Nanobody design against a WYL domain-containing protein

A methionine opens the target chain, and the starting nanobody meets it with backbone hydrogen bonds from CDR1. The target is a WYL domain-containing protein from Pseudomonadota, possibly a single domain of it.

Target sequence: MQIITAIENKQLLSLTYKGLHRTVEPHAVGRSSTGNDVLRCYQITGAHTESGHDWNILTVAKIENLALTGQNFMAAQPDYKRGDKGMVTIYAEL

Starting nanobody: QVQLVESGGGSVQAGGSLRLSCAASGSILVFSAMAWFRQAPGKGREGVAVITAKGTTYDAVKGRFTISQDNAKNTLYLQMNSLKPEDTAMYYCAAVHTRDRGGNGFSESAYDYWGQGTQVTVSS

Here is the predicted structure of the unmutated complex.
Amino acid sequence: MQIITAIENKQLLSLTYKGLHRTVEPHAVGRSSTGNDVLRCYQITGAHTESGHDWNILTVAKIENLALTGQNFMAAQPDYKRGDKGMVTIYAEL
Amino acid sequence: QVQLVESGGGSVQAGGSLRLSCAASGSILVFSAMAWFRQAPGKGREGVAVITAKGTTYDAVKGRFTISQDNAKNTLYLQMNSLKPEDTAMYYCAAVHTRDRGGNGFSESAYDYWGQGTQVTVSS
Repeated sequence: MQIITAIENKQLLSLTYKGLHRTVEPHAVGRSSTGNDVLRCYQITGAHTESGHDWNILTVAKIENLALTGQNFMAAQPDYKRGDKGMVTIYAEL
Repeated sequence: QVQLVESGGGSVQAGGSLRLSCAASGSILVFSAMAWFRQAPGKGREGVAVITAKGTTYDAVKGRFTISQDNAKNTLYLQMNSLKPEDTAMYYCAAVHTRDRGGNGFSESAYDYWGQGTQVTVSS
């Protein structure tokens, strides 16, 4: 429920993934070829984001403590491409 | 694909309570709306309660029913209190990834996925 709303309204999400708290810009959500629901997002903040890789694809079932932040982002990241190749079915996208 | 499985139905005396559950095969975070519908014998299927990110709405139950969800368990609930014989129906869970903008959440056509239903029977 919250993921679709955040994509449609360009809202930042807070969540915990693999034990690390993160704030992300959700860009697309859909089903992968392995049958999992996945979230393509751009990480804005995180407790341990030292990799330099701000793009992530998260397995939705592994997301914890997801919440709408009440903050908005203005547009998709410049390098974003619609039609995410990691998704066989796209439920929502920017 | 998405599977929705209702449970918790049964027979109860008028004035009693039941809690229905709808277990989703995947995360309910990916639906923009979920709802409960019911169908009494010989009648059409009618919407009972809808939950979206904007909140909950109800039809024809005068504050006796409460829709809620547990994201961690991927489960939708309908708490039914003060049950009346006219609440006797097959109850269905419904969901949709992206709903029609401006659509009525109480219409069957608003939802893409449906459970098989759970029977609720209220005796006087």

All structures and outcomes here are computed, and none has been checked by experiment. Numbering runs sequentially along each chain rather than by an antibody scheme, and every mutation is in the binder.

1. The first candidate puts glycine in place of Ser32, which lies against target Ile4, and asparagine in place of His97, a CDR3 residue resting on target Tyr91. It ranks far worse than the start. No reliable binding mode emerges, and either mutation could be responsible.

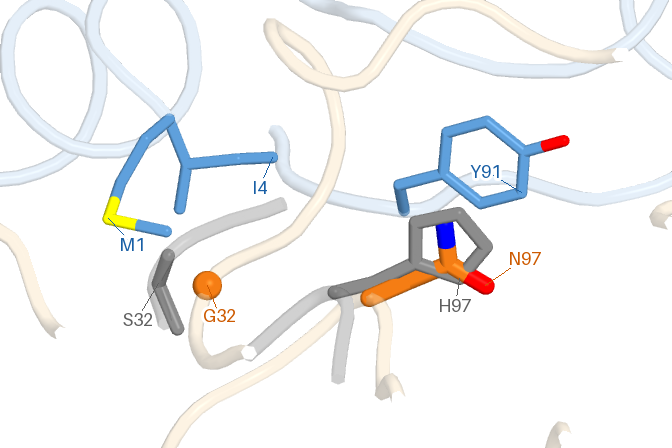
Gly32 and Asn97 near target Met1, Ile4 and Tyr91, with old side chains gray, new ones orange and target residues blue. Throughout, dashed lines are the polar contacts of just the one model drawn; the discussion ignores those that don't recur across predictions.

2. Phenylalanine goes in place of Val30, which touches target Asp37, Val60 and Tyr91, and methionine in place of His97, also beside Tyr91. The predicted effect is strongly negative, and the binder's placement becomes uncertain. Crowding by the larger ring is one possible cause.

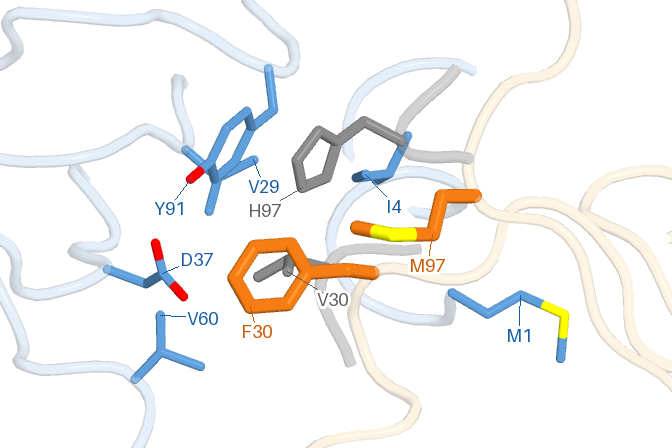
Phe30 and Met97 with target Asp37, Val60 and Tyr91.

3. This candidate has phenylalanine in place of Leu29, which bonds to the backbone of target Met1 and leans on Ile3, and valine in place of Ala33, which grazes Met1. Computed binding goes down sharply. Both side chains grow, but without a dependable structure a clash is only a guess.

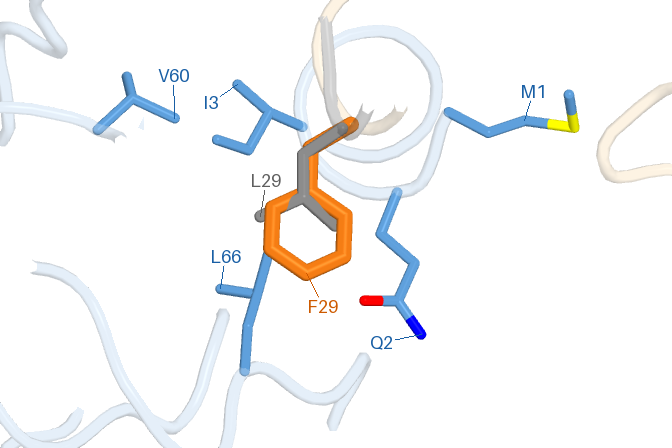
Phe29 among target Met1, Gln2, Ile3, Val60 and Leu66.

4. Leucine comes in place of both Ile28, a backbone partner of target Met1, and His97, next to target Tyr91. The pair is predicted to be very harmful. The modelled complex is too uncertain to show why, and the start remains the running best.

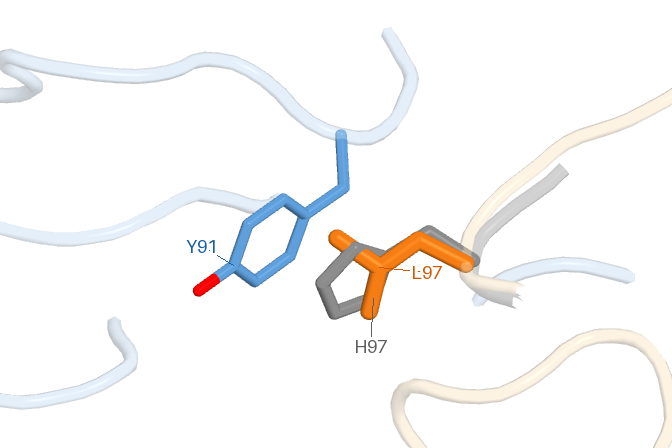
Leu97 beside target Tyr91, with the candidate laid onto the earlier design's pose.

5. Next comes tryptophan in place of Ile28, on target Met1, with alanine in place of Ser32, on target Ile4. The candidate ranks better and becomes the running best. Trp28 keeps the backbone bond, while Ala32 only brushes the target. Binder Leu29 gains a backbone bond to target Ile3 and contact with Gln2, and binder Ser27 bonds to target Asp37. In exchange, binder Val30 leaves Asp37, and binder Phe31 and Thr98 lose their hydrogen bonds to the target. CDR1 may be settling more snugly, though neither mutation can take sole credit.

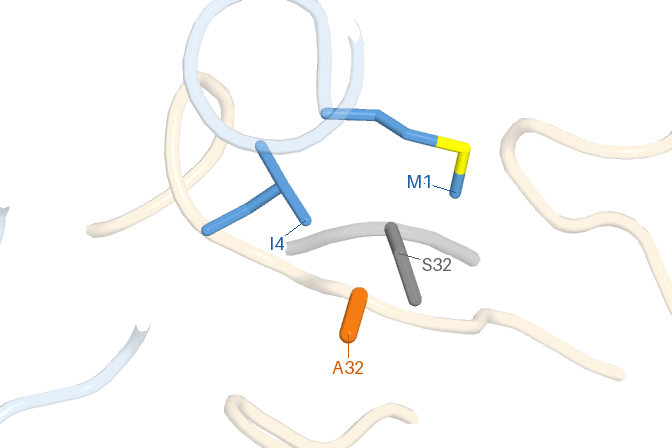
Ala32 with target Met1 and Ile4.

6. Serine goes in place of Leu29, now nestled among target Gln2, Ile3, Val60 and Leu66, and asparagine in place of His97, on target Tyr91. Together they are predicted to destabilize the complex greatly. Asn97 still meets Tyr91 and Ser29 keeps its backbone bonds, but its packing shrinks to Ile3. A small polar side chain probably leaves this hydrophobic patch uncovered.

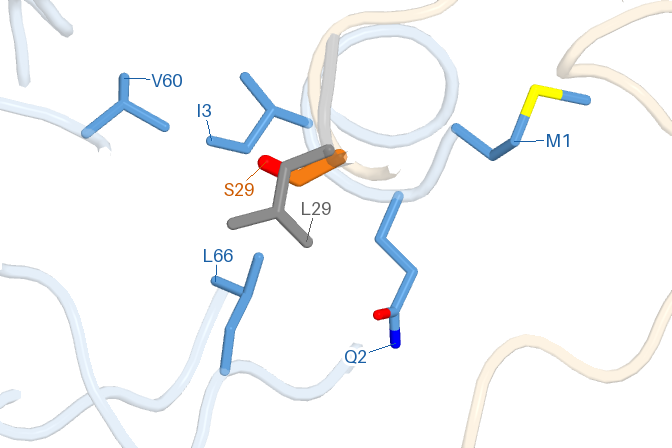
Ser29 with target Met1, Gln2, Ile3, Val60 and Leu66.

7. The lone mutation is lysine in place of Thr98, which skims target Ile90 and Tyr91. It ranks far worse than the running best. The lysine gets no firmer hold, and the binder shifts, parting its Ser27 from target Asp37 and its Leu29 from target Val60. The cost seems to arise at those other positions.

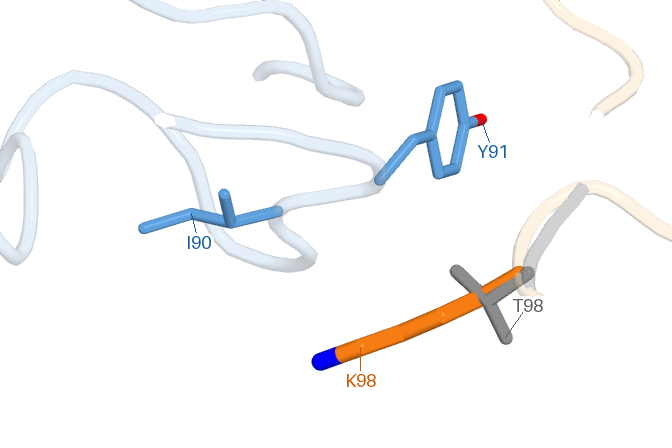
Lys98 near target Ile90 and Tyr91.

8. Lysine in place of His97, on target Tyr91, is paired with valine in place of Arg99, which has no lasting contact. Computed binding goes up, and both are carried forward. Lys97 stays against Tyr91 and forms a salt bridge with target Asp37, which binder Ser27 releases. Binder Trp28 now lies on target Met1 and bonds to Gln2, and binder Phe31 recovers its backbone bond. Val99 remains unengaged, so the charge pair is the likelier source of the gain.

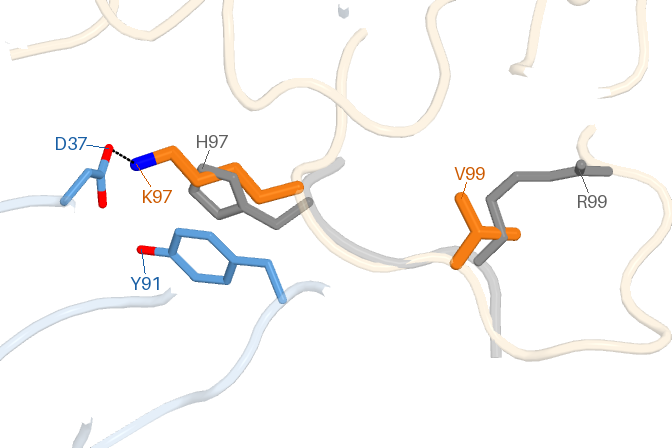
Lys97 and Val99 with target Asp37 and Tyr91.

9. Lysine in place of Thr98 is tried on this new background, where the threonine still only skims target Ile90 and Tyr91. The predicted effect is positive, and the mutation joins the running best. Lys98 now rests against Tyr91. Perhaps Lys97 anchors the loop so that the same side chain can settle without displacing the binder.

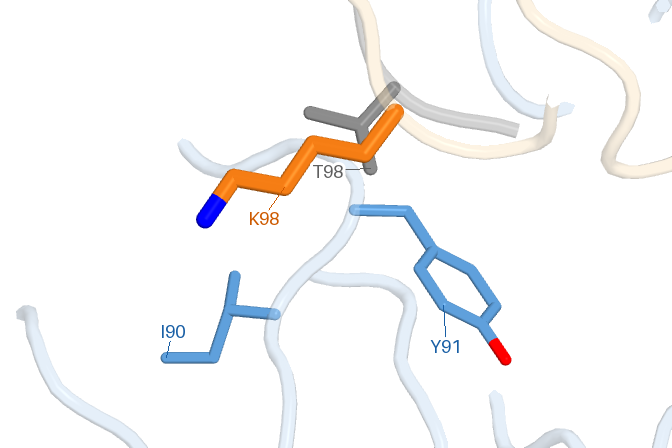
Lys98 alongside target Ile90 and Tyr91.

10. Leucine goes in place of Ala32, by now against target Ile4, and glycine in place of Ala53, the CDR2 contact with target Thr5. This combination ranks far worse. Both new residues make only glancing contact, and binder Trp28 and Phe31 lose their packing on target Met1. Leucine may be too bulky, glycine too small, or both.

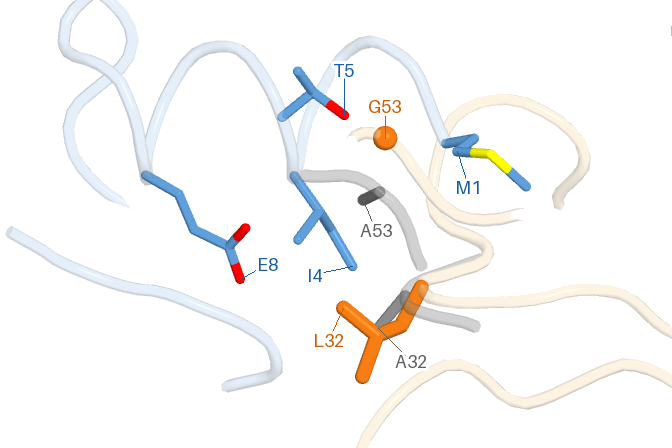
Leu32 and Gly53 with target Met1, Ile4, Thr5 and Glu8.

11. Serine comes in place of Asp100, a CDR3 residue with no consistent partner on the target. The mutation is predicted to be harmless but brings no clear gain, so it is not kept. Serine makes no regular contact either, which probably explains the indifference.

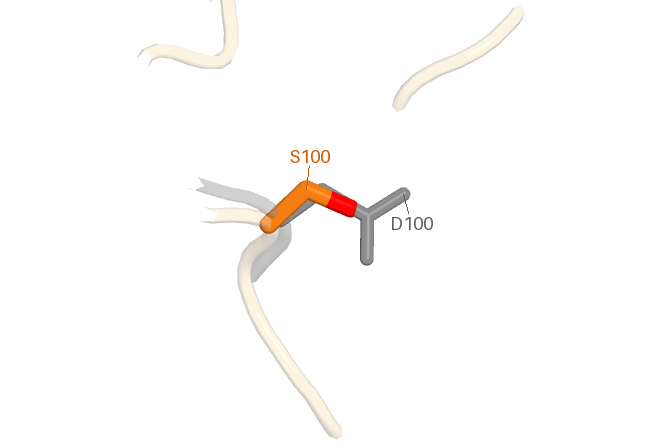
Ser100, with no target residue close enough to be drawn.

12. This candidate has isoleucine in place of Leu29, among target Gln2, Ile3, Val60 and Leu66, and valine in place of Ala53, on target Thr5. Computed binding goes down. Val53 extends to target Ile4 and Glu8, but Ile29 loses Gln2, binder Trp28 stops packing against target Met1, and binder Val30 leaves target Tyr91. The added CDR2 contact apparently fails to repay a looser CDR1.

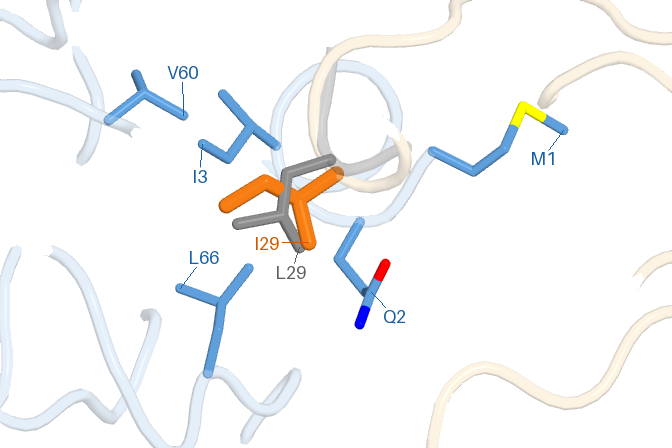
Ile29 with target Met1, Gln2, Ile3, Val60 and Leu66.

13. Glycine goes in place of Phe31, which both bonds to and presses on target Met1, and arginine in place of Lys98, on target Tyr91. The predicted effect is heavily negative, leaving no trustworthy pose. Trading a ring for flexible glycine could unsettle CDR1, though the arginine may contribute.

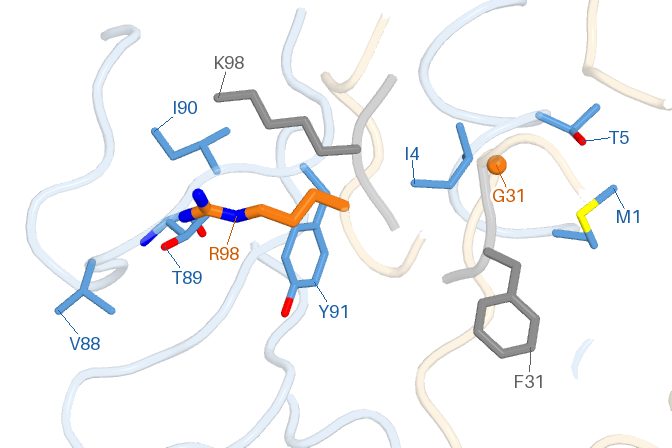
Gly31 and Arg98 laid onto the earlier design's pose, near target Met1, Ile4, Ile90 and Tyr91.

14. Valine in place of Trp28 accompanies leucine in place of Phe31. Both old residues lie against target Met1, and the tryptophan also bonds to target Gln2. The candidate ranks far worse. Val28 retains only the backbone bond and Leu31 hardly reaches the target, suggesting that smaller aliphatic groups cannot hold the methionine as the aromatic pair does.

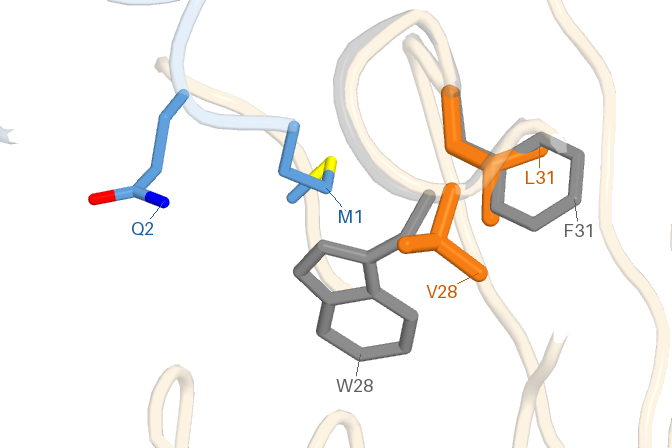
Val28 and Leu31 with target Met1 and Gln2.

15. Histidine returns in place of Lys97, which pairs with target Asp37 and lies along Tyr91. The reversal is predicted to destabilize the complex severely. His97 keeps Tyr91 but forms no salt bridge, and binder Trp28 and Leu29 also lose contacts. This isolates the value of the lysine, whose reach and positive charge probably suit Asp37 better than a shorter, mostly neutral histidine.

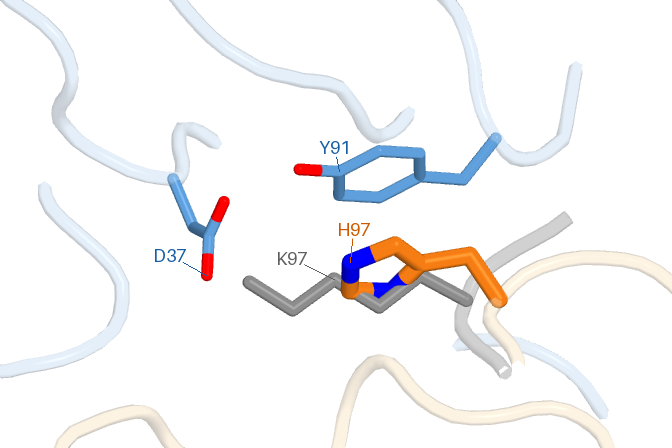
His97 with target Asp37 and Tyr91.

16. Histidine goes in place of Trp28, the partner of target Met1 and Gln2. Computed binding goes down steeply, and no pose can be assigned with confidence. The broad indole ring seems to matter in this background, though there are no contacts to confirm the reason.

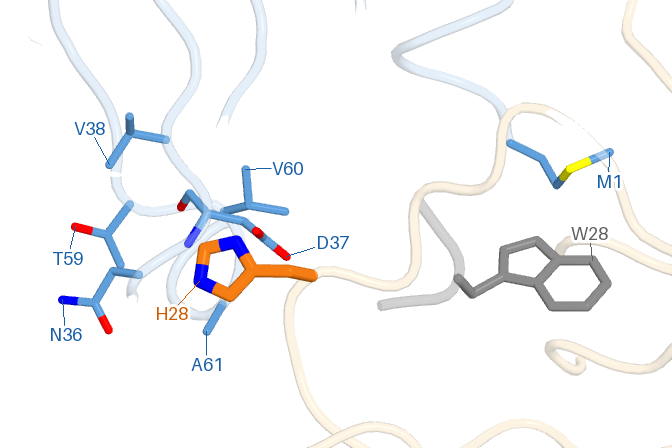
His28 laid onto the earlier design's pose, near target Met1, Asp37 and Val60.

The best design overall is candidate 9, which carries Trp28, Ala32, Lys97, Lys98 and Val99. It ranks far better than the start, and its interface is predicted with confidence.

Final nanobody: QVQLVESGGGSVQAGGSLRLSCAASGSWLVFAAMAWFRQAPGKGREGVAVITAKGTTYDAVKGRFTISQDNAKNTLYLQMNSLKPEDTAMYYCAAVKKVDRGGNGFSESAYDYWGQGTQVTVSS

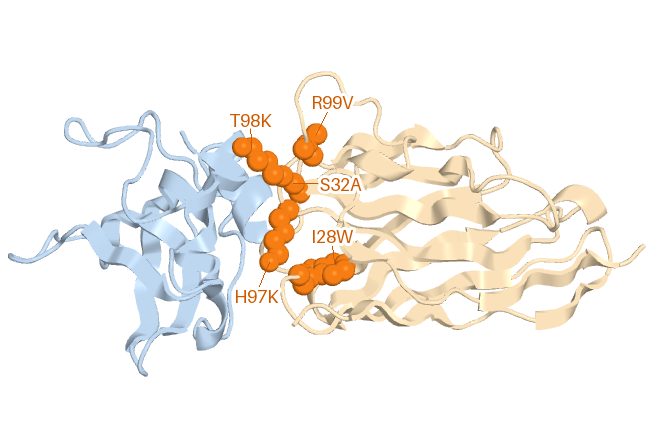
The whole final complex, with the target pale blue, the binder pale orange and side chains that differ from the start as orange spheres.

The predictions favor a binder whose CDR1 pairs backbone to backbone with target Met1 and Ile3. Around those bonds they prefer aromatic residues against the methionine, most clearly tryptophan at binder position 28 and probably phenylalanine at 31. Leucine at 29 covers target Ile3, Val60 and Leu66, valine at 30 spans target Val60 and Tyr91, and alanines at 32 and 53 fit the target helix at Ile4 and Thr5. In CDR3 they favor lysine at 97 to pair with target Asp37. Lysine at 98, against target Tyr91, helps only in the design that already has Lys97 and Val99, while position 100 accepts serine as readily as aspartate. The clearest things to avoid are histidine at 28 or 97. On the weaker evidence of paired mutations, the predictions also disfavor replacing Leu29, removing the ring at 31, and adding bulk at 30 or 32.